# Fitting an antibody Fv to a charged helical surface

A surface that mixes opposite charges with nonpolar patches poses a difficult problem: a binder must cover the patches while compensating each charge that it removes from water. The helical site considered here, on a tetratricopeptide repeat-containing protein from Halovenus, is such a surface. Every structure and outcome below is computed rather than measured.

Target sequence: MSHDSPPDVTAVLGQLLSAGQQAAEDGDTETALSTVESAERVISNKVPNEHERKRLLHGCQRVRAHLGPDGTGDGAVAAEYLAAMERQVGEE

Starting Fv: VH: EVQLLESGGGLVQPGGSLRLSCAASGFTFSDYRMYWVRQAPGKGLEWVSSISYDGGNTYYADSVKGRFTISRDNSKNTLYLQMNSLRAEDTAVYYCARTGRGPFYDGFEYWGQGTLVTVSS VL: DIQMTQSPSSLSASVGDRVTITCRASQSVYSFLNWYQQKPGKAPKLLIYAADDLQSGVPSRFSGSGSGTDFTLTISSLQPEDFATYYCQQNDIVSITFGQGTKLEIK

Structure prediction before any mutation:
């Protein structure tokens, strides 16, 4: 059973995940990685439910893996993970 | 209650085609990625294909790439698998599956009962 | 191309035994590793997701552990209904791989 984050945390994460998705789709890997790093900090610091936090951080790990450390990865797959994370965060 | 119901299996000759359907109910179909998994008689589980919630992204196992096409109709809550150029090794029970809430629940929480495809002369 | 190798391929055990099944990935799958139980003629049943999270309705004698490449499913005290085939699975949007299965039989 999922536990929803507070509404203001949900809004911030939604904005970050949406921005990261757009950057990944556009091939702007540096922005996508920076946005994922920002999302990771918010998730770690502000998402109270342990299961939700773990799943979101795992999603971030998957995004990083598909973007690659130097941008040689697949931005479309990374964008799909970011879209899925946004849907999870916005689900109520 | 989430329900998935496969149909369209049957006996077909090598080189033939079949179209499988999976009728979904009990959840908002357009919110979920959907999957096909197959199991040959006496063998293990093999992922076949998956499709994003809006149908925009599709993925295939190497063994079926170029021969099978996954699709969905969100207005009819139905998942499809078009199987062309069928071979004997495609003989299997085909399951449709859905993850738990969102793709981060990686596990396939819901499975249909399966539909048998037999490819034989 | 992530390969999933289960050990052992088959196992005989008695009711009450502690059973351990392992799964090794050819490269890191982080914690995206699931375990399923399948009985003859039935669809698989999800037991463990995200390496160590117990699925709702699954008895607490089942547990999962591991991360990266090495994962373990443990049944702490085997029951008659646990005789089945067990599969591990890595899941990524681009590809999904199941282990070859471990058949658990009564001794």
């Amino acid at each position: 059973m999922s536990h929803d984050s507070p509404p203001d945390v949900t809004a911030v994460l939604g904005q970050l995940l949406s921005a990261g998705q757009q950057a990944a789709e556009d091939g702007d890997t540096e922005t996508a990685l920076s946005t994922v790093e920002s999302a990771e900090r918010v998730i770690s610091n502000k998402v109270p439910n342990e299961h939700e936090r773990k799943r979101l951080l795992h999603g971030c790990q998957r995004v990083r893996a598909h973007l690659g450390p130097d941008g040689t990865g697949d931005g479309a797959v990374a964008a799909e993970y970011l879209a899925a994370m946004e849907r999870q965060v916005g689900e109520e | 209650e989430v329900q998935l119901l496969e149909s369209g299996g049957g006996l077909v000759q090598p080189g033939g085609s079949l179209r499988l359907s999976c009728a979904a109910s009990g959840f908002t179909f357009s919110d979920y990625r959907m999957y096909w998994v197959r199991q040959a008689p006496g063998k293990g589980l093999e992922w076949v294909s998956s499709i994003s919630y809006d149908g925009g992204n599709t993925y295939y196992a190497d063994s079926v790439k170029g021969r099978f096409t996954i699709s969905r109709d969100n207005s009819k809550n139905t998942l499809y698998l078009q199987m062309n150029s069928l071979r004997a090794e495609d003989t299997a029970v085909y399951y449709c599956a859905r993850t738990g809430r969102g793709p981060f629940y990686d596990g396939f929480e819901y499975w249909g009962q399966g539909t048998l495809v037999t490819v034989s002369s | 191309d992530i390969q999933m190798t289960q050990s052992p391929s088959s196992l005989s055990a008695s009711v009450g035994d502690r059973v351990t099944i392992t799964c090794r990935a050819s490269q890191s799958v982080y914690s995206f590793l699931n375990w399923y139980q399948q009985k003859p003629g039935k669809a698989p049943k999800l037991l463990i997701y995200a390496a160590d999270d117990l699925q709702s309705g699954v008895p607490s004698r089942f547990s999962g552990s591991g991360s990266g490449t090495d994962f373990t499913l443990t049944i702490s005290s085997l029951q008659p209904e646990d005789f089945a085939t067990y599969y591990c699975q890595q899941n990524d949007i681009v590809s999904i791989t199941f282990g070859q299965g471990t058949k658990l039989e009564i001794k």

The prefixes H: and L: mark the binder's heavy and light chains, each numbered sequentially; unprefixed residues belong to the target. Each mutant is built on and compared with the template, the best design so far.

## 1. H:P103D

H:P103, in CDR-H3, rests against A84. With aspartate here, the mutant ranks higher and becomes the template. The aspartate only grazes A84, while H:F104 trades Q88 for Y81 and H:Y105 reaches H58. An acid may suit nearby R87, although these contacts do not establish the cause.

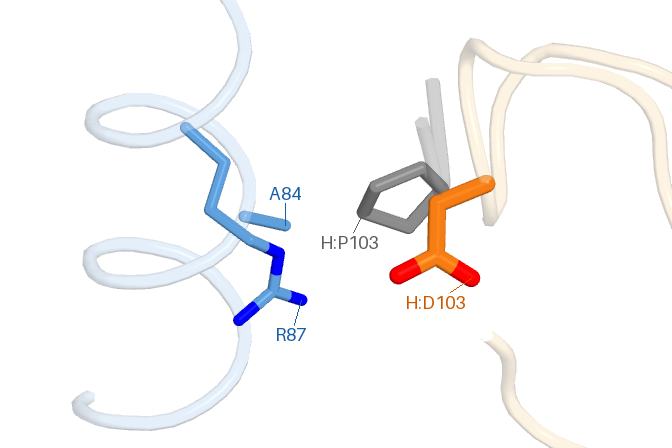
H:P103D beside A84 and R87, with the old side chain gray, the new one orange and target residues blue. Only one of the repeated predictions is pictured each time, with dashes for its possible hydrogen bonds; some don't hold up in repeat predictions, and the text doesn't count them.

## 2. L:F32W

This edit enlarges a CDR-L1 ring lying against H58 and R62. It is predicted to be tolerated, with no clear gain, and the template stays. Tryptophan keeps both partners, and H:D31 gains a salt bridge to R87. The extra ring area apparently adds little.

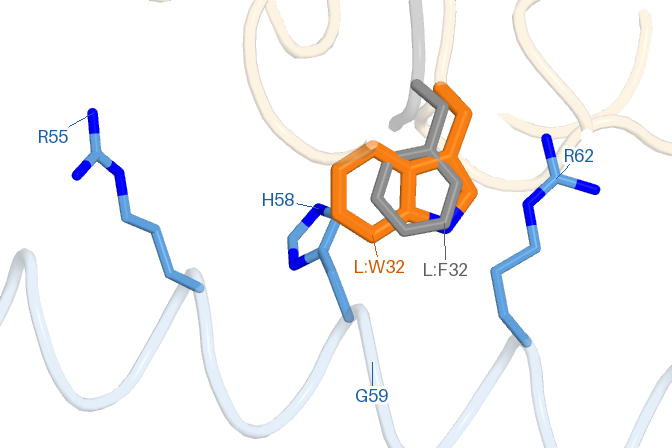
L:F32W with R55, H58, G59 and R62.

## 3. H:Y53H+H:Y105P

H:Y53 in CDR-H2 contacts R87, while H:Y105 in CDR-H3 touches R55, H58 and Q88. The double mutant ranks better, and both edits are carried forward. Histidine retains R87, proline takes over Y81 from H:F104, and that phenylalanine gains R55, which H:R101 also approaches. Proline may shape the loop favorably, but neither edit can be credited alone.

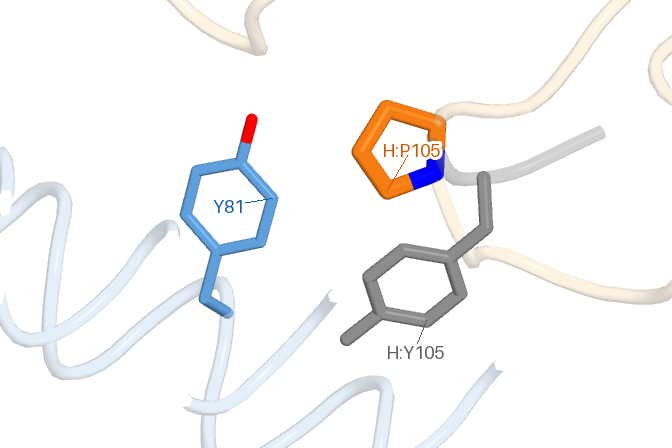
H:Y105P beside Y81, with the old binder overlaid on the new pose.

## 4. H:H53Q

Glutamine replaces the histidine lying against R87. The mutant ranks lower. Although H:N57 gains a hydrogen bond to E80, glutamine scarcely reaches R87. Tyrosine and histidine both cover this arginine, suggesting that a flat ring suits it better than a flexible amide.

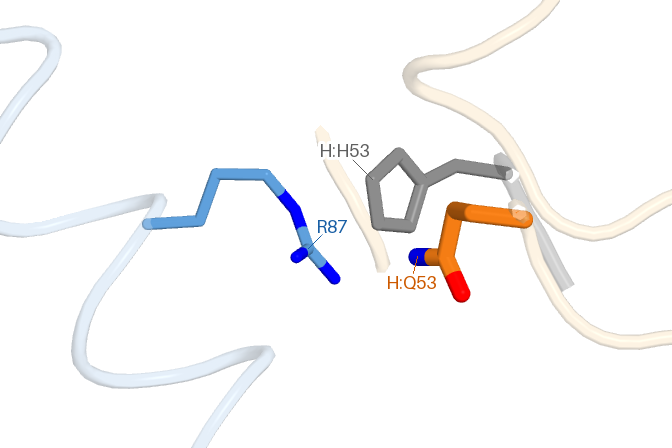
H:H53Q next to R87.

## 5. H:R101H

H:R101 in CDR-H3 forms a salt bridge with E91 and touches Q88, but also lies against positively charged R55. The histidine mutant is expected to be a stronger binder and becomes the template. Histidine hydrogen-bonds to R55. That bond and reduced repulsion plausibly outweigh losing the E91 bridge and another between H:D106 and R55.

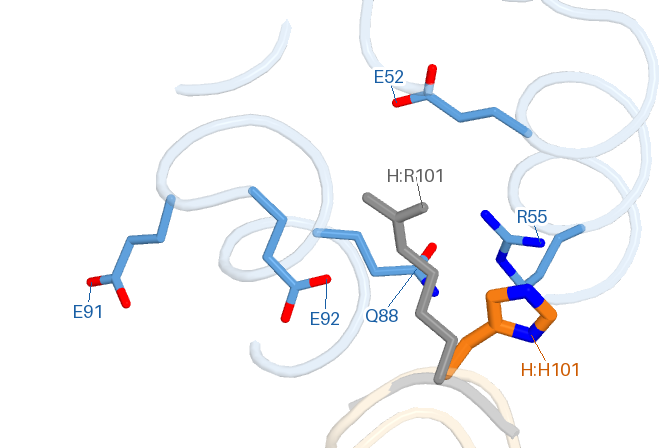
H:R101H among E52, R55, Q88, E91 and E92.

## 6. H:F104L+L:I93R

H:F104 covers R55, G59, M85 and Q88; L:I93 in CDR-L3 contacts V77, E80 and Y81. Together the edits rank far lower. Leucine gains A84 but loses G59 and Q88, while arginine adds a salt bridge to E80. Lost aromatic packing, the cost of burying a charge, or both could be responsible.

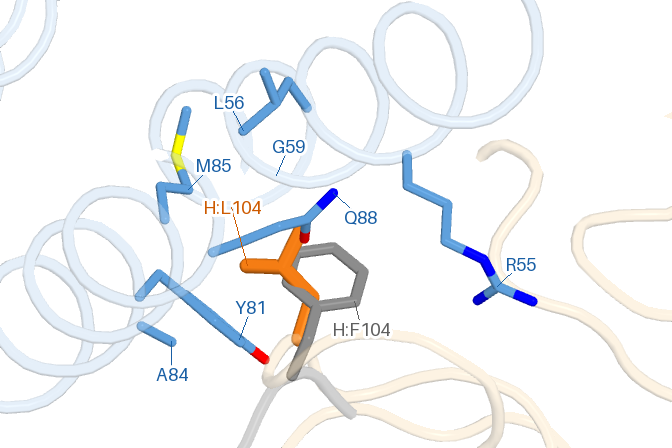
H:F104L with surrounding residues including R55, G59, A84, M85 and Q88.

## 7. H:S52E

H:S52 in CDR-H2 only brushes E80. Glutamate here is predicted to be damaging. The longer side chain reaches E80, bringing two negative charges together, and their repulsion probably outweighs the added contact.

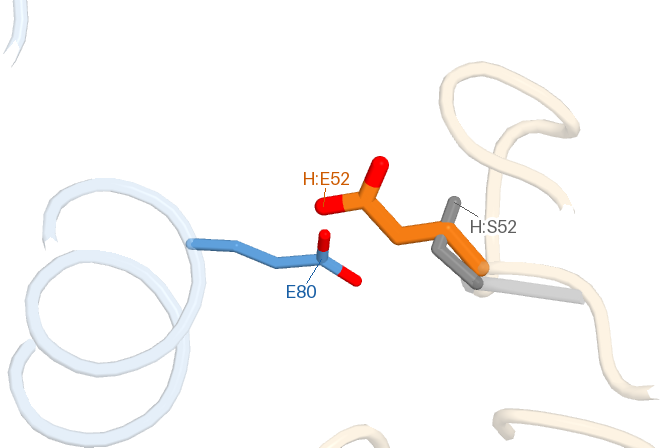
H:S52E beside E80.

## 8. H:H101Y+L:F32W

Two rings grow: H:H101, which hydrogen-bonds to R55, and L:F32, which touches H58 and R62. The mutant ranks worse. Tyrosine still touches R55 but bonds to the Q88 backbone instead, and tryptophan exchanges R62 for R55. Since L:F32W is neutral on an earlier template, tyrosine or the combination is the likelier cause.

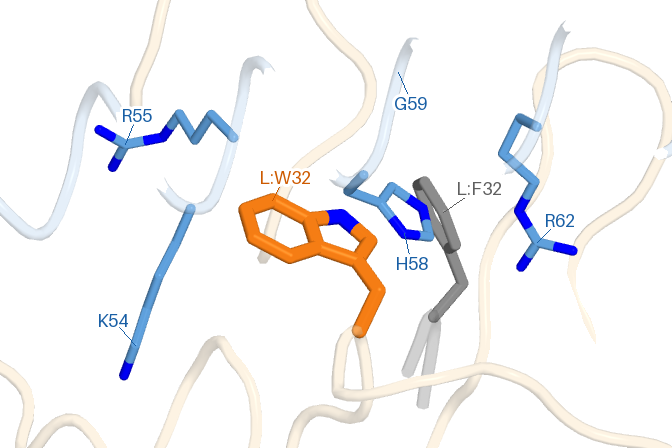
L:F32W with K54, R55, H58, G59 and R62.

## 9. H:H53Q+L:V29D

H:H53 now hydrogen-bonds to R87, whereas L:V29 in CDR-L1 hardly meets R62. A much weaker binder is expected from this pair. Aspartate makes backbone hydrogen bonds with Q61 and R62, but glutamine largely releases R87 and H:H101 loses R55. The penalty exceeds that of H:H53Q alone on an earlier template, so L:V29D probably contributes.

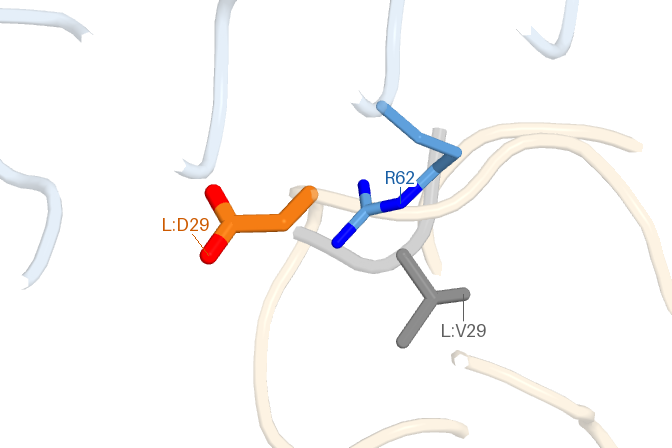
L:V29D near R62.

## 10. H:N57K+L:D92I

H:N57 in CDR-H2 touches E80; L:D92 in CDR-L3 forms a salt bridge with R62 and hydrogen bonds with H66 and Y81. This mutant ranks far worse. Its placement is too uncertain for contacts to be read. Isoleucine cannot reproduce the aspartate's polar network, a plausible cause, though lysine may share responsibility.

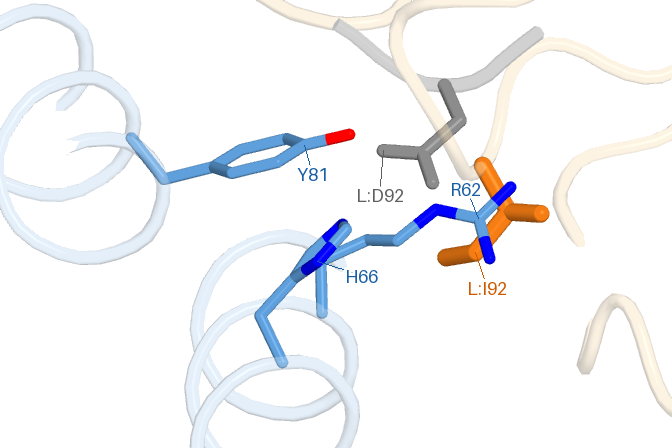
L:D92I with R62, H66 and Y81, the mutant superimposed on the template's pose.

## 11. L:V94Q

An amide replaces the CDR-L3 valine that contacts H66 and V77. The ranking is essentially unchanged, and the template keeps valine. Glutamine touches the same residues, suggesting that this position accepts some extra length and polarity.

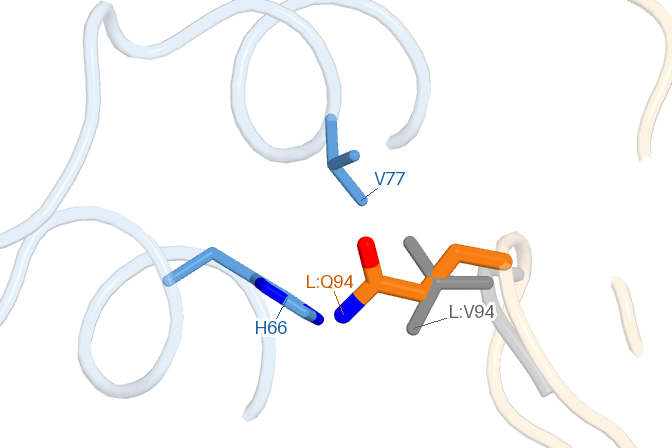
L:V94Q alongside H66 and V77.

## 12. H:R33Y+H:F104Q

H:R33 in CDR-H1 pairs with the charge of E80, and H:F104 spans R55, G59, M85 and Q88. Replacing both is predicted to be severely damaging. Tyrosine substitutes a hydrogen bond for the salt bridge, glutamine holds only Q88, and H:H53 loses its bond to R87. Lost charge pairing and lost packing may both matter.

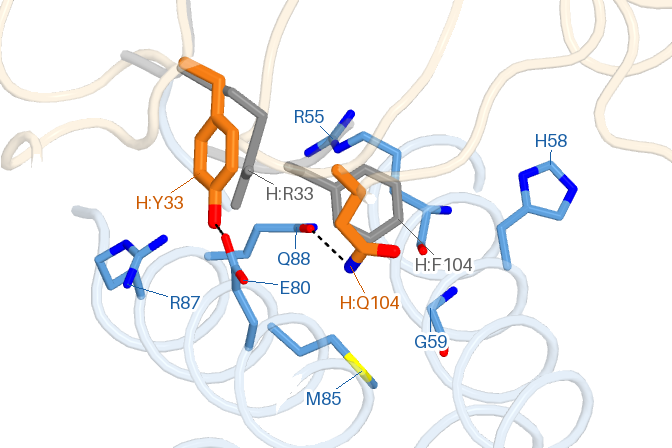
H:R33Y+H:F104Q with residues including R55, G59, E80, M85 and Q88.

## 13. H:D103W

In the current template, H:D103 forms a salt bridge with R87, despite lying near acidic E80. Tryptophan ranks far lower. It spreads over R55, A84, M85 and Q88 but leaves R87, so broader contact apparently cannot replace the charge pair.

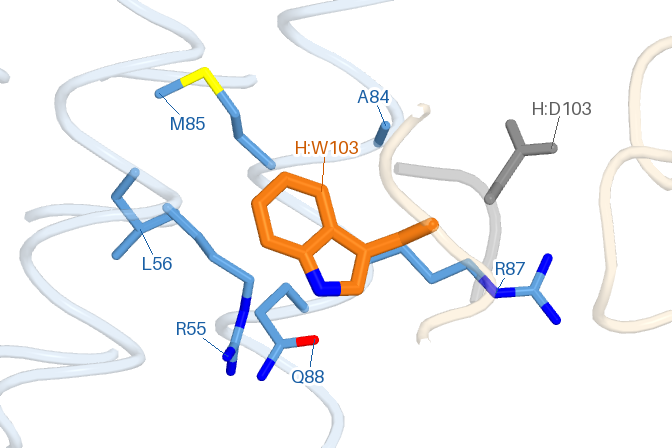
H:D103W among R55, L56, A84, M85, R87 and Q88.

## 14. L:I93M

L:I93 sits against V77, E80 and Y81, with a backbone hydrogen bond to Y81. Methionine is expected to give a weaker binder. It loses V77 and that bond, while neighboring L:D92 gains a backbone bond to Y81 but loses its R62 salt bridge and H66 bond. Branched isoleucine may help hold the loop in position.

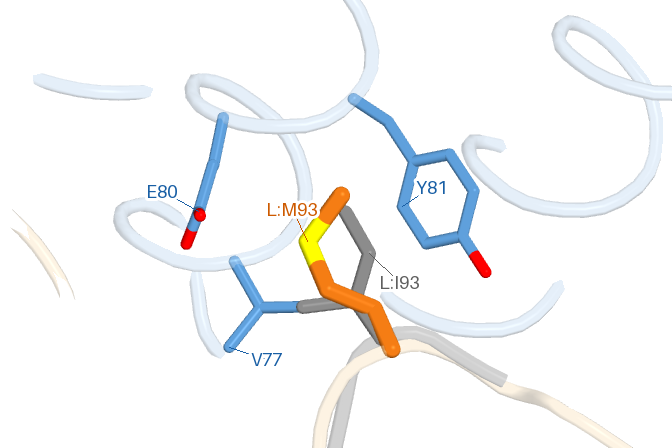
L:I93M with V77, E80 and Y81.

## 15. H:F104N

A small amide replaces the ring covering R55, G59, M85 and Q88. The mutant ranks lower. Asparagine touches A84 and hydrogen-bonds to Q88 but abandons the other partners, and several light-chain contacts shift. This single edit suggests that the patch around G59 and M85 prefers a broad nonpolar face.

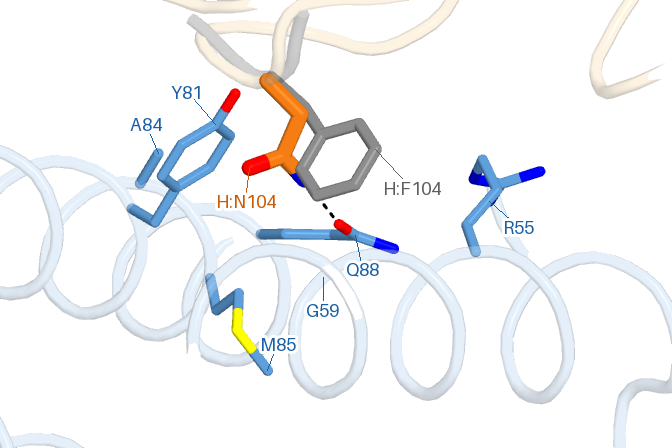
H:F104N amid R55, G59, Y81, A84, M85 and Q88.

## 16. L:D53N

L:D53 in CDR-L2 forms a salt bridge with K54. Its neutral counterpart ranks worse. Asparagine makes little contact with K54, and L:A50 loses its backbone bond to that lysine. Because size hardly changes, charge is the likely explanation.

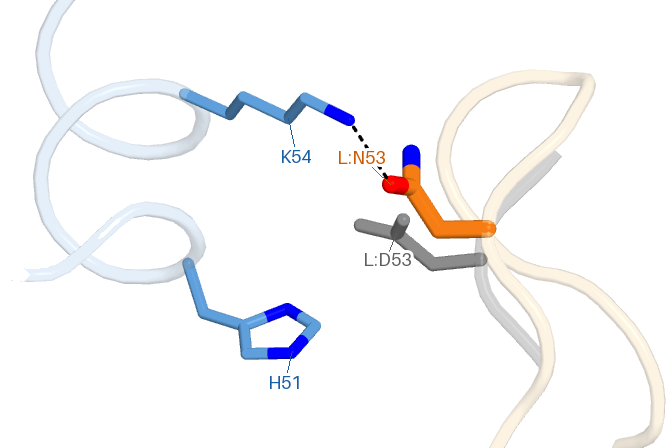
L:D53N near H51 and K54.

## 17. H:D103Y

Tyrosine replaces the aspartate paired with R87. The mutant is expected to be a far weaker binder. The ring touches A84, R87, Q88 and E91 and hydrogen-bonds to E91. As with tryptophan, the missing charge, perhaps compounded by bulk, seems to outweigh the new contacts.

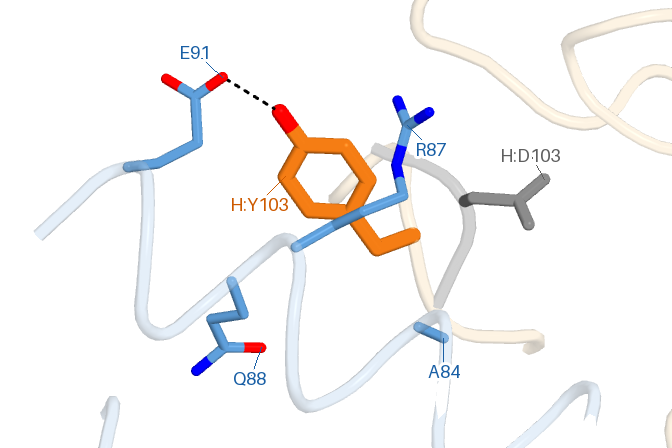
H:D103Y with A84, R87, Q88 and E91.

## 18. H:Y59L

H:Y59 in CDR-H2 lies against E80 and hydrogen-bonds to it. Leucine is predicted to be highly damaging. It finds no stable target contact, and L:I93 loses V77. Tyrosine's reach and hydroxyl probably both count, and a new bond from H:N57 to E80 does not compensate.

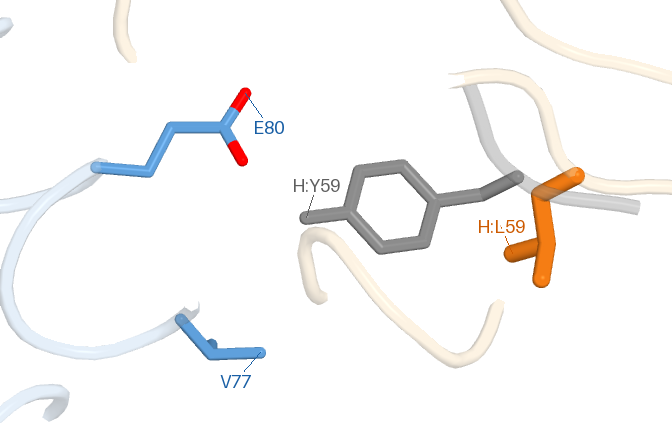
H:Y59L beside V77 and E80.

## What the target asks of a binder

The best design carries H:Y53H+H:R101H+H:P103D+H:Y105P. It ranks far higher than the start, and its interface is predicted with confidence.

Final Fv: VH: EVQLLESGGGLVQPGGSLRLSCAASGFTFSDYRMYWVRQAPGKGLEWVSSISHDGGNTYYADSVKGRFTISRDNSKNTLYLQMNSLRAEDTAVYYCARTGHGDFPDGFEYWGQGTLVTVSS VL: DIQMTQSPSSLSASVGDRVTITCRASQSVYSFLNWYQQKPGKAPKLLIYAADDLQSGVPSRFSGSGSGTDFTLTISSLQPEDFATYYCQQNDIVSITFGQGTKLEIK

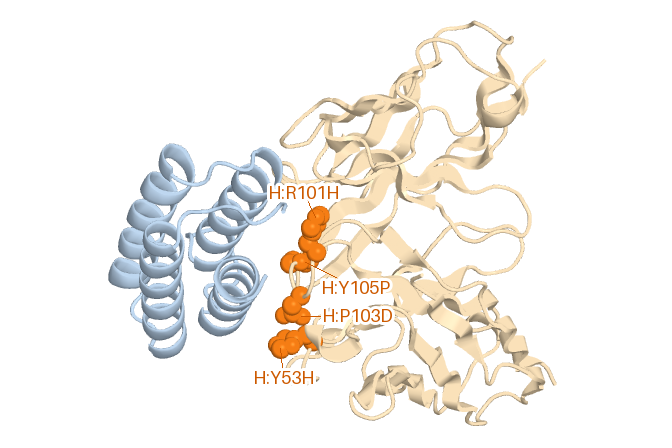
The final complex, with the target pale blue, the binder pale orange and side chains that differ from the start as orange spheres.

The predictions favor nonpolar packing surrounded by matched polar groups. The packing comes from an aromatic ring at H:104 over G59 and M85, and a branched isoleucine at L:93 against V77 and Y81. Proline at H:105 adjoins Y81, although its individual contribution is untested.

Among polar partners, the models favor acids at H:103 for R87 and L:53 for K54, and probably at L:92 for R62. Histidines at H:53 and H:101 give R87 and R55 a compact ring and a hydrogen bond. E80 is served by tyrosine at H:59 and probably arginine at H:33. L:32 and L:94 allow some latitude.

The predictions disfavor an acid at H:52 beside E80, a positive charge at H:101 beside R55, a small polar residue at H:104, and bulky aromatics at H:103 that add contact at the expense of charge pairing.